User: The target is 5-hydroxyisourate hydrolase: MTKSFIALSSLFIASATFAQTNPLSVHVLNLETGLPSSQVEVVLEKNTNNQWVKLNQQVTDSNGRITALYPENKKLEQGVYKVTFKTEEWFKKNKQQTFFSEVPVIFKVDGSVNHYHIPLLLSPYGYSTYRGN

The starting binder is a nanobody, numbered sequentially along its chain: QVQLVESGGGLVQPGGSLRLSCAASGFTFSKYLMTWVRQAPGKGPEWIATILASGTLLYDDSTKGRFTISRDNAKNTLYLQMTSLKPEDTALYYCAKLNDSYDDDGEESSDYRGPGTQVTVSS

Predicted starting complex, target first:
Amino acid sequence: MTKSFIALSSLFIASATFAQTNPLSVHVLNLETGLPSSQVEVVLEKNTNNQWVKLNQQVTDSNGRITALYPENKKLEQGVYKVTFKTEEWFKKNKQQTFFSEVPVIFKVDGSVNHYHIPLLLSPYGYSTYRGN
Amino acid sequence: QVQLVESGGGLVQPGGSLRLSCAASGFTFSKYLMTWVRQAPGKGPEWIATILASGTLLYDDSTKGRFTISRDNAKNTLYLQMTSLKPEDTALYYCAKLNDSYDDDGEESSDYRGPGTQVTVSS
């Protein structure tokens, strides 16, 4: 039965997705160099009763990524989140001036997708961000 | 191996136009965002424009309206059309390959920018 082969293929596809279980990732790309920005500090907060409650804090890896920013033992909850990129501290390590003291990105989790990726395209005097794939 | 090779630079008078090309090989071109950056002598690098894999265009305000980024995925080529050139546009122009997806395919930590092409605007 052709459906049986599709089910086996689906099983293998599901196995291939085991590596992307964390629901929140970020990526910092340095527009000036065309390279990732390693060691950018990032703070995750959730708005709870009109207060920002810190959930996690990590630094970007050698590829400019945090692949597992959401707490590992928690299910992604709907709500309003803030990811703050500590970009000025990063530019200071590179002996550069910047306009922004930090870059906060506030976004909604509404349950429509199971993974959120937030790239930050960063320069000293500008940035762009959007919901990535 | 990933290669990016810029071309189309040269000497041009103020008010002139140039079209820069960036030929790409060694990766699936359509998957990645592509960026133009320039660097004038004695200055830090300056971002110009980015085109996402989706086709979305991002520009720095200083060159918006004069410079246009585009890509041809069938030819694995990135372009920068420059018009109304000014002496302050004199710089070495680079293209760069960036991965903005959450999937790490192992190529992000390499220096994936070309050697650049010189643009000189002189009156």

All structures and binding changes here come from computation, not from experiment.

The first step is T56F+L58I+L98F. Binder Thr56 makes no lasting contact, Leu58 grazes target Leu121 and Ser128, and Leu98 in CDR3 rests on target Leu29 and Gly34. Does this weaken the interaction?

Expert: No, it is predicted to tighten, and this becomes the reference for further edits. Binder Phe98 lies against target His27, Val28, Leu29 and Leu121, while contacts at 56 and 58 are unchanged. The broad ring probably covers this largely nonpolar strand surface better, though its effect is not isolated.

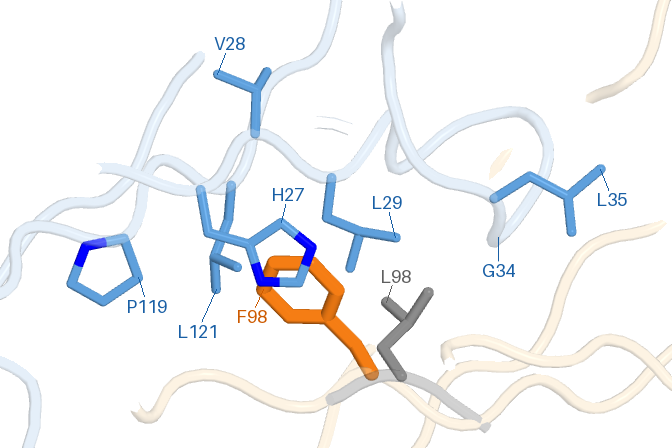
L98F, with the old side chain gray, the new one orange, and target residues including His27, Leu29 and Leu121 blue. In every panel, a dashed line is a polar contact in that particular model; the description keeps to bonds found in a majority of the models.

User: In L33T+F98Y+D111G, binder Leu33 starts against target Leu121 and Phe98 on the strands, while Asp111 hydrogen-bonds to target His27 and touches Pro36. What happens to binding?

Expert: Predicted binding drops sharply, so the reference stands. No reliable bound arrangement emerges. Burying a tyrosine hydroxyl or removing the aspartate's hydrogen bond could each be costly.

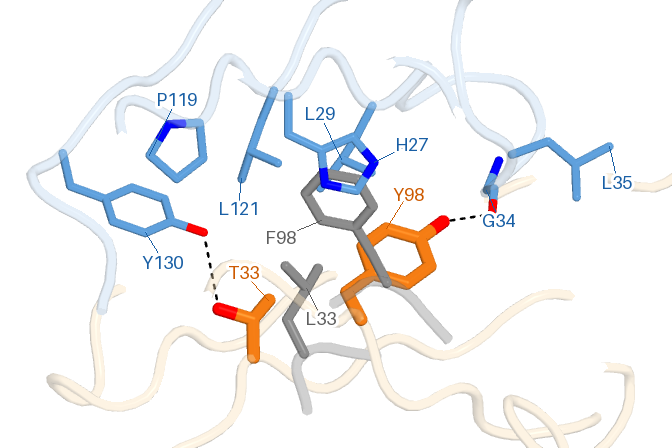
F98Y+L33T near target His27, Leu29 and Leu121.

User: Could I58L+F98L+G106S weaken the interaction? Binder Ile58 brushes target Leu121 and Ser128, Phe98 covers the strands, and Gly106 has no stable partner.

Expert: Yes, it is expected to, and the reference stays. Binder Leu58 meets target Ser128, Ser106 stays free, and Leu98 falls back to target Leu29 and Gly34. Binder Asp111 also loses its bond to target His27. Phe56 is still present, so the earlier gain more plausibly comes from Phe98.

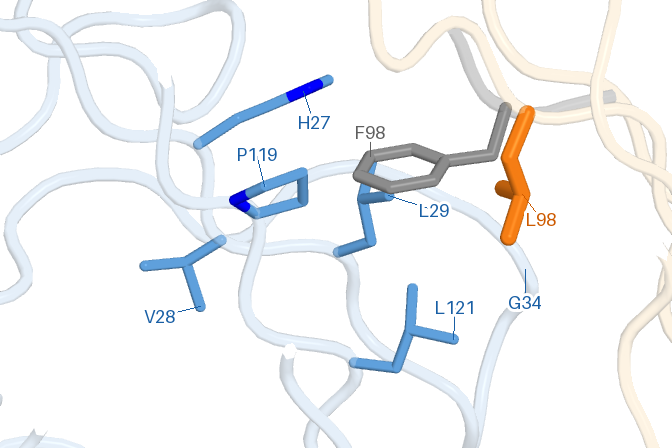
F98L beside target His27, Val28, Leu29 and Gly34.

User: Does T35Y+Y102S+Y112H weaken or strengthen the association? Binder Thr35 skims target Leu29 and Leu31, and binder Tyr112 skims target Gly34. Binder Tyr102 nestles among target Thr21, His115, His117 and Asn133.

Expert: It weakens the modelled association and is dropped. Binder Tyr35 gains a hydrogen bond to the target Gly34 backbone, and His112 sits free. Binder Ser102 keeps a backbone bond to target Asn133 but packs only against His117, so losing the ring may outweigh the gain.

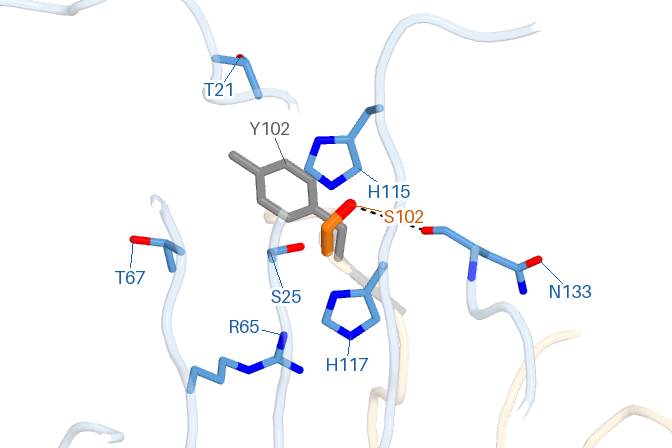
Y102S among target Thr21, His115, His117 and Asn133.

User: Does L52Y+D100H+D103T weaken the interaction? Binder Leu52 leans on target Tyr130, Asp100 hydrogen-bonds to that tyrosine and touches target Pro119, and Asp103 is unengaged.

Expert: Yes, severely in the prediction, so the reference holds. The binder cannot be placed with confidence. Larger rings at 52 and 100 may crowd target Tyr130.

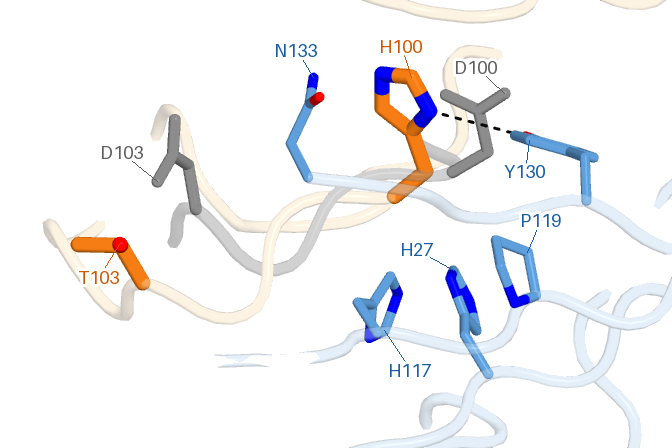
D100H+D103T near target His117, Pro119 and Tyr130.

User: Binder Asn99 hydrogen-bonds through its backbone to target His27 and Arg65. What happens to binding with N99D?

Expert: Predicted binding increases, and this becomes the reference. Binder Asp99 keeps those bonds and adds a salt bridge to target Arg65. This lone edit barely changes shape, so the added negative charge is the likely reason.

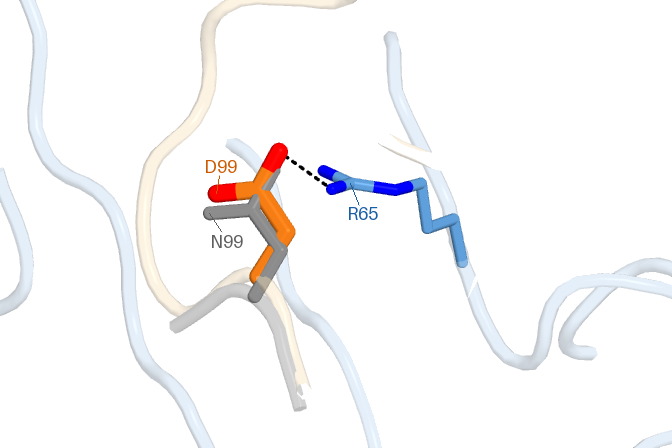
N99D beside target Arg65.

User: Binder Glu107 in CDR3 has no regular contact with the target. Could E107P weaken the interaction?

Expert: Yes, the computed loss is large, and the edit is discarded. Pro107 is equally unengaged, and binder Tyr102 even gains contact with target Thr21, so contacts do not explain it. Proline may restrict the loop's shape.

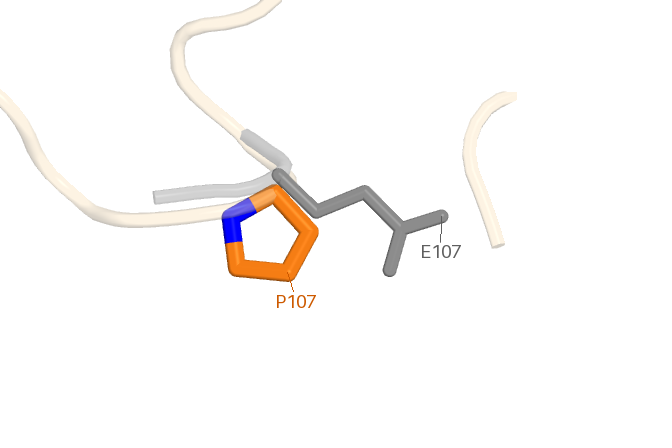
E107P, with no target residue near enough to draw.

User: Does L52F+F98R+Y102P weaken or strengthen the association? Binder Leu52 touches target Tyr130, Phe98 covers the strands, and Tyr102 meets target His115, His117 and Asn133.

Expert: It is predicted to weaken it greatly, leaving the reference in place. No dependable complex appears. Arginine brings charge to a nonpolar patch and proline removes a backbone hydrogen-bond donor, and either could hurt.

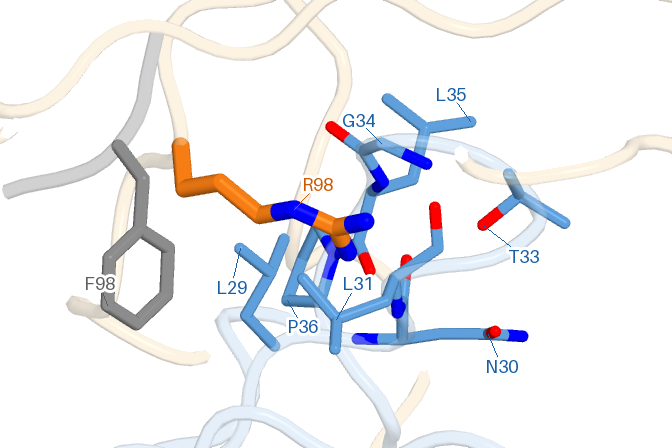
F98R, laid onto the reference's pose, near target Leu29, Leu31 and Gly34.

User: Does I58S+A96Y+Y102I weaken the interaction? Binder Ile58 grazes target Leu121 and Ser128, Ala96 sits against target Gly34, and Tyr102 against target His115, His117 and Asn133.

Expert: Yes, modelled binding falls steeply, and nothing is kept. The new contacts are uncertain, but tyrosine may not fit alanine's space, and branched isoleucine may substitute poorly for a flat ring.

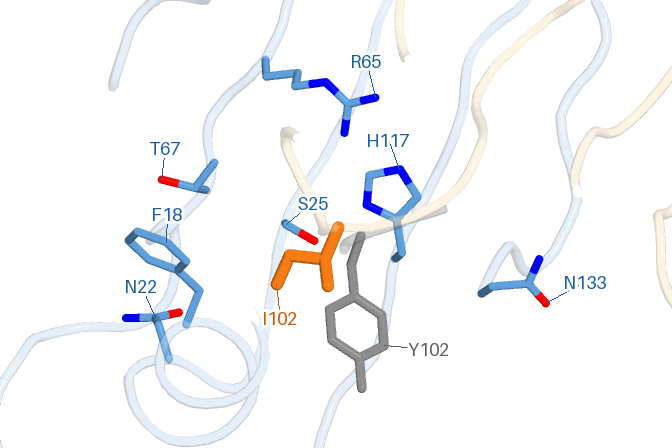
Y102I near target Arg65, His117 and Asn133.

User: What happens to binding with F98I+Y102F+D111T? Binder Phe98 covers the strands, Tyr102 lies by target His115 and His117, and Asp111 bonds to target His27.

Expert: It is expected to decrease greatly, so the reference remains. With no trustworthy placement, the cause is unclear, though the edits at 98 and 111 both replace partners of target His27.

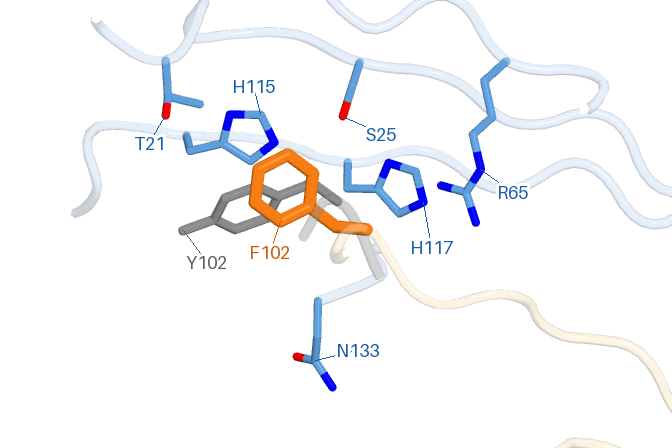
Y102F near target His115, His117 and Asn133.

User: Could F98W+D100N+D111Y weaken the interaction? Binder Phe98 and Asp111 both contact target His27, and binder Asp100 bonds to target Tyr130.

Expert: Yes, the predicted weakening is severe, and the reference is unchanged. The binder finds no convincing position. Tryptophan may be too bulky, and removing the carboxylates may disrupt their hydrogen bonds.

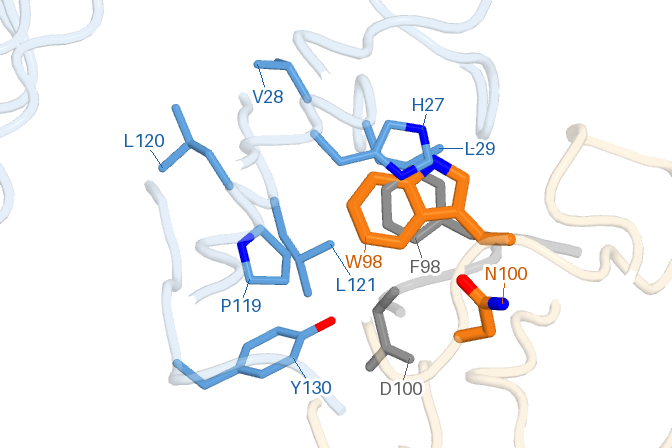
F98W+D100N near target His27, Pro119, Leu121 and Tyr130.

User: Does F98T+D99W+D100S weaken or strengthen the association? Binder Phe98 holds the strands, Asp99 pairs with target Arg65, and Asp100 with target Tyr130.

Expert: It weakens the computed association drastically and is set aside. No credible complex results, plausibly because the ring, the salt bridge and a hydrogen-bonding carboxylate all go at once.

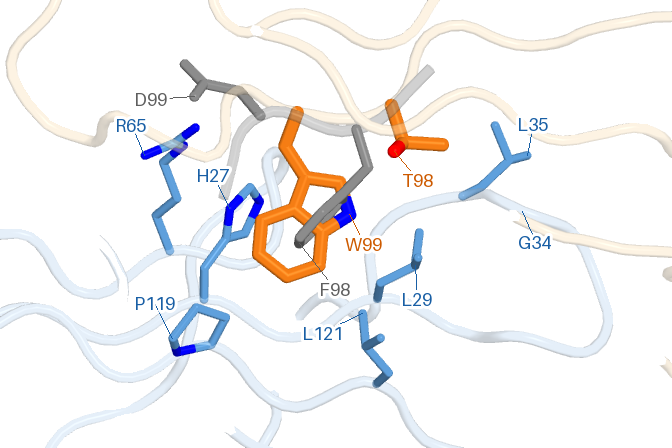
D99W+F98T near target His27, Leu29 and Arg65.

User: Does A96H+Y102F+D111H weaken the interaction? Binder Ala96 touches target Gly34, Tyr102 meets target His115, His117 and Asn133, and Asp111 meets target His27 and Pro36.

Expert: Yes, by a wide predicted margin, so the reference stands. Binder Phe102 stays well seated and His96 reaches target Thr33 and Gly34, but His111 only brushes target Gly34 and Leu35. Binder Phe98 loses target His27, Val28 and Leu121, suggesting that the new histidines dislodge it.

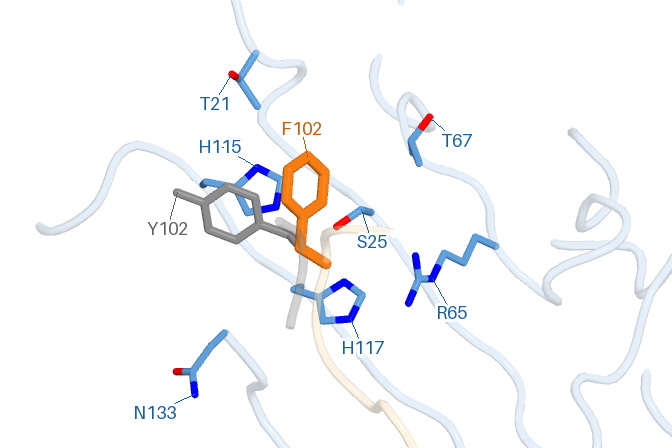
Y102F among target Thr21, Ser25, His115 and His117.

User: What happens to binding with T50V+F98D+S101Y? Binder Thr50 skims target Leu31 and Leu121, and Phe98 covers the strands. Binder Ser101 touches target Asn133 and bonds through its backbone to target Arg65 and His117.

Expert: Modelled binding plunges, and these edits are dropped. The binder's position is unresolved. Aspartate is probably costly to bury against leucines, and tyrosine may crowd position 101.

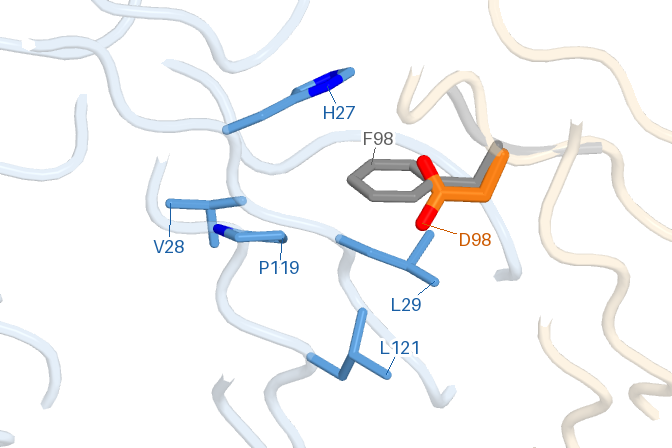
F98D, laid onto the reference's pose, near target His27, Leu29 and Leu121.

User: Could L52I+F98M+D111T weaken the interaction? Binder Leu52 touches target Tyr130, Phe98 spans the strands, and Asp111 bonds to target His27.

Expert: Yes, a large loss is predicted, and the reference stays. Binder Ile52 keeps target Tyr130, but Met98 and Thr111 both shift to target Gly34, the threonine bonding to its backbone. That probably cannot replace the grip around target His27.

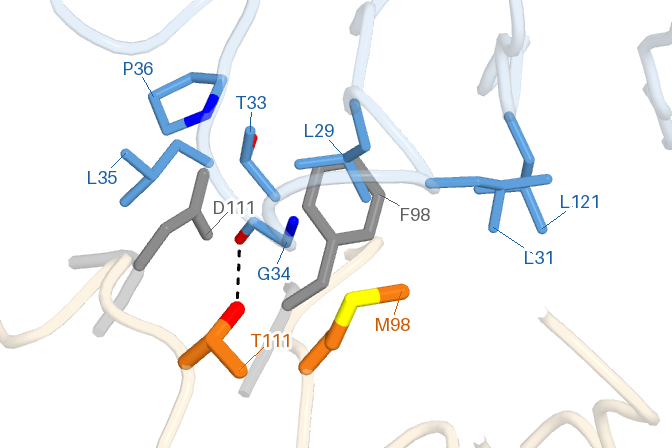
F98M+D111T near target Leu29, Gly34 and Pro36.

User: Binder Asp105, Gly106 and Ser110 in CDR3 have no lasting target contacts. Does D105S+G106D+S110Q weaken or strengthen the association?

Expert: It strengthens the predicted association and becomes the reference. Binder Gln110 hydrogen-bonds to target Asn63, and binder Asp104 now touches target Arg65, while Ser105 and Asp106 stay free. Glutamine's longer reach may help, as may a reshaped loop.

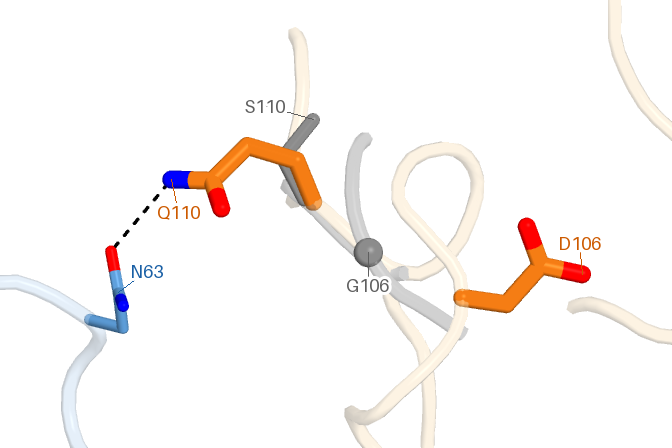
S110Q+G106D with target Asn63.

User: Does L33W+D100T+D104Q weaken the interaction? Binder Leu33 rests on target Leu121, Asp100 on target Pro119 and Tyr130, and Asp104 on target Arg65.

Expert: Yes, it is expected to weaken greatly, so the reference is retained. No reliable structure shows why. Tryptophan may overfill its space, and threonine may miss the bond to target Tyr130.

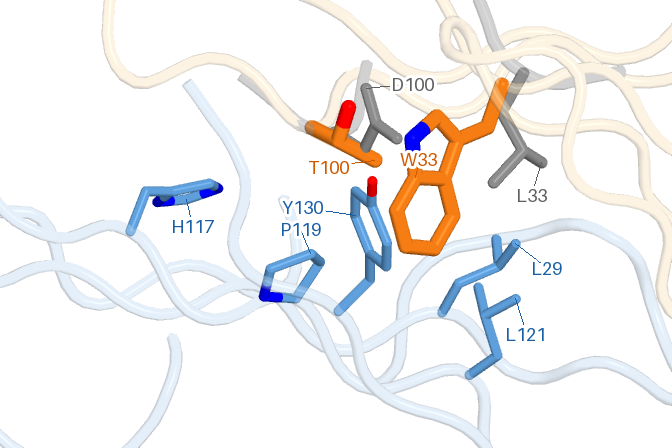
D100T+L33W near target Pro119, Leu121 and Tyr130.

User: Which design is best overall, and what does this target want?

Expert: The best carries T56F+L58I+L98F+N99D+D105S+G106D+S110Q, with a confidently modelled interface and far better predicted binding than the start: QVQLVESGGGLVQPGGSLRLSCAASGFTFSKYLMTWVRQAPGKGPEWIATILASGFLIYDDSTKGRFTISRDNAKNTLYLQMTSLKPEDTALYYCAKFDDSYDDSDEESQDYRGPGTQVTVSS

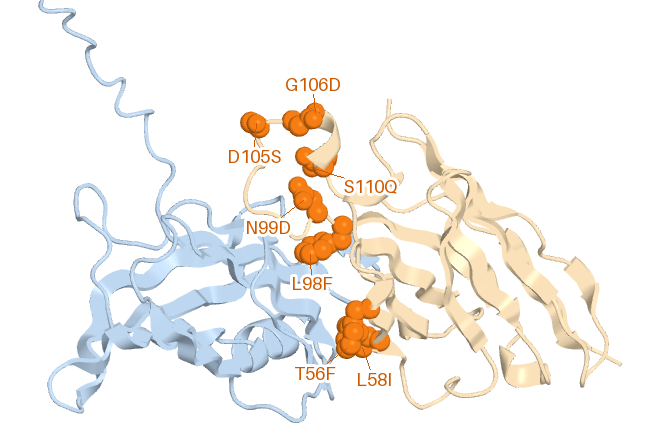
The final complex, with the target pale blue, the binder pale orange and changed side chains as orange spheres.

The predictions favor an interface carried by CDR3. They prefer phenylalanine at binder position 98, over target His27, Val28, Leu29 and Leu121, and aspartate at 99 opposite target Arg65, the only gain traced to a single edit.

With less certainty, because these positions change in groups, they favor aspartates at 100 and 111 for target Tyr130 and His27, an aromatic ring at 102 for target His115 and His117, and glutamine at 110 for target Asn63. They also favor keeping the binder's small Ala96 and Ser101 and its nonpolar Leu33 and Leu52. Binder framework residues Val37, Pro45 and Trp47 cradle the target loop from Leu31 to Thr33, but are never varied.

The predictions argue against replacing binder Phe98, stripping the contacting aspartates, adding bulk at 33, 52, 96 or 101, and putting proline at 107, even though that position has no stable contact with the target.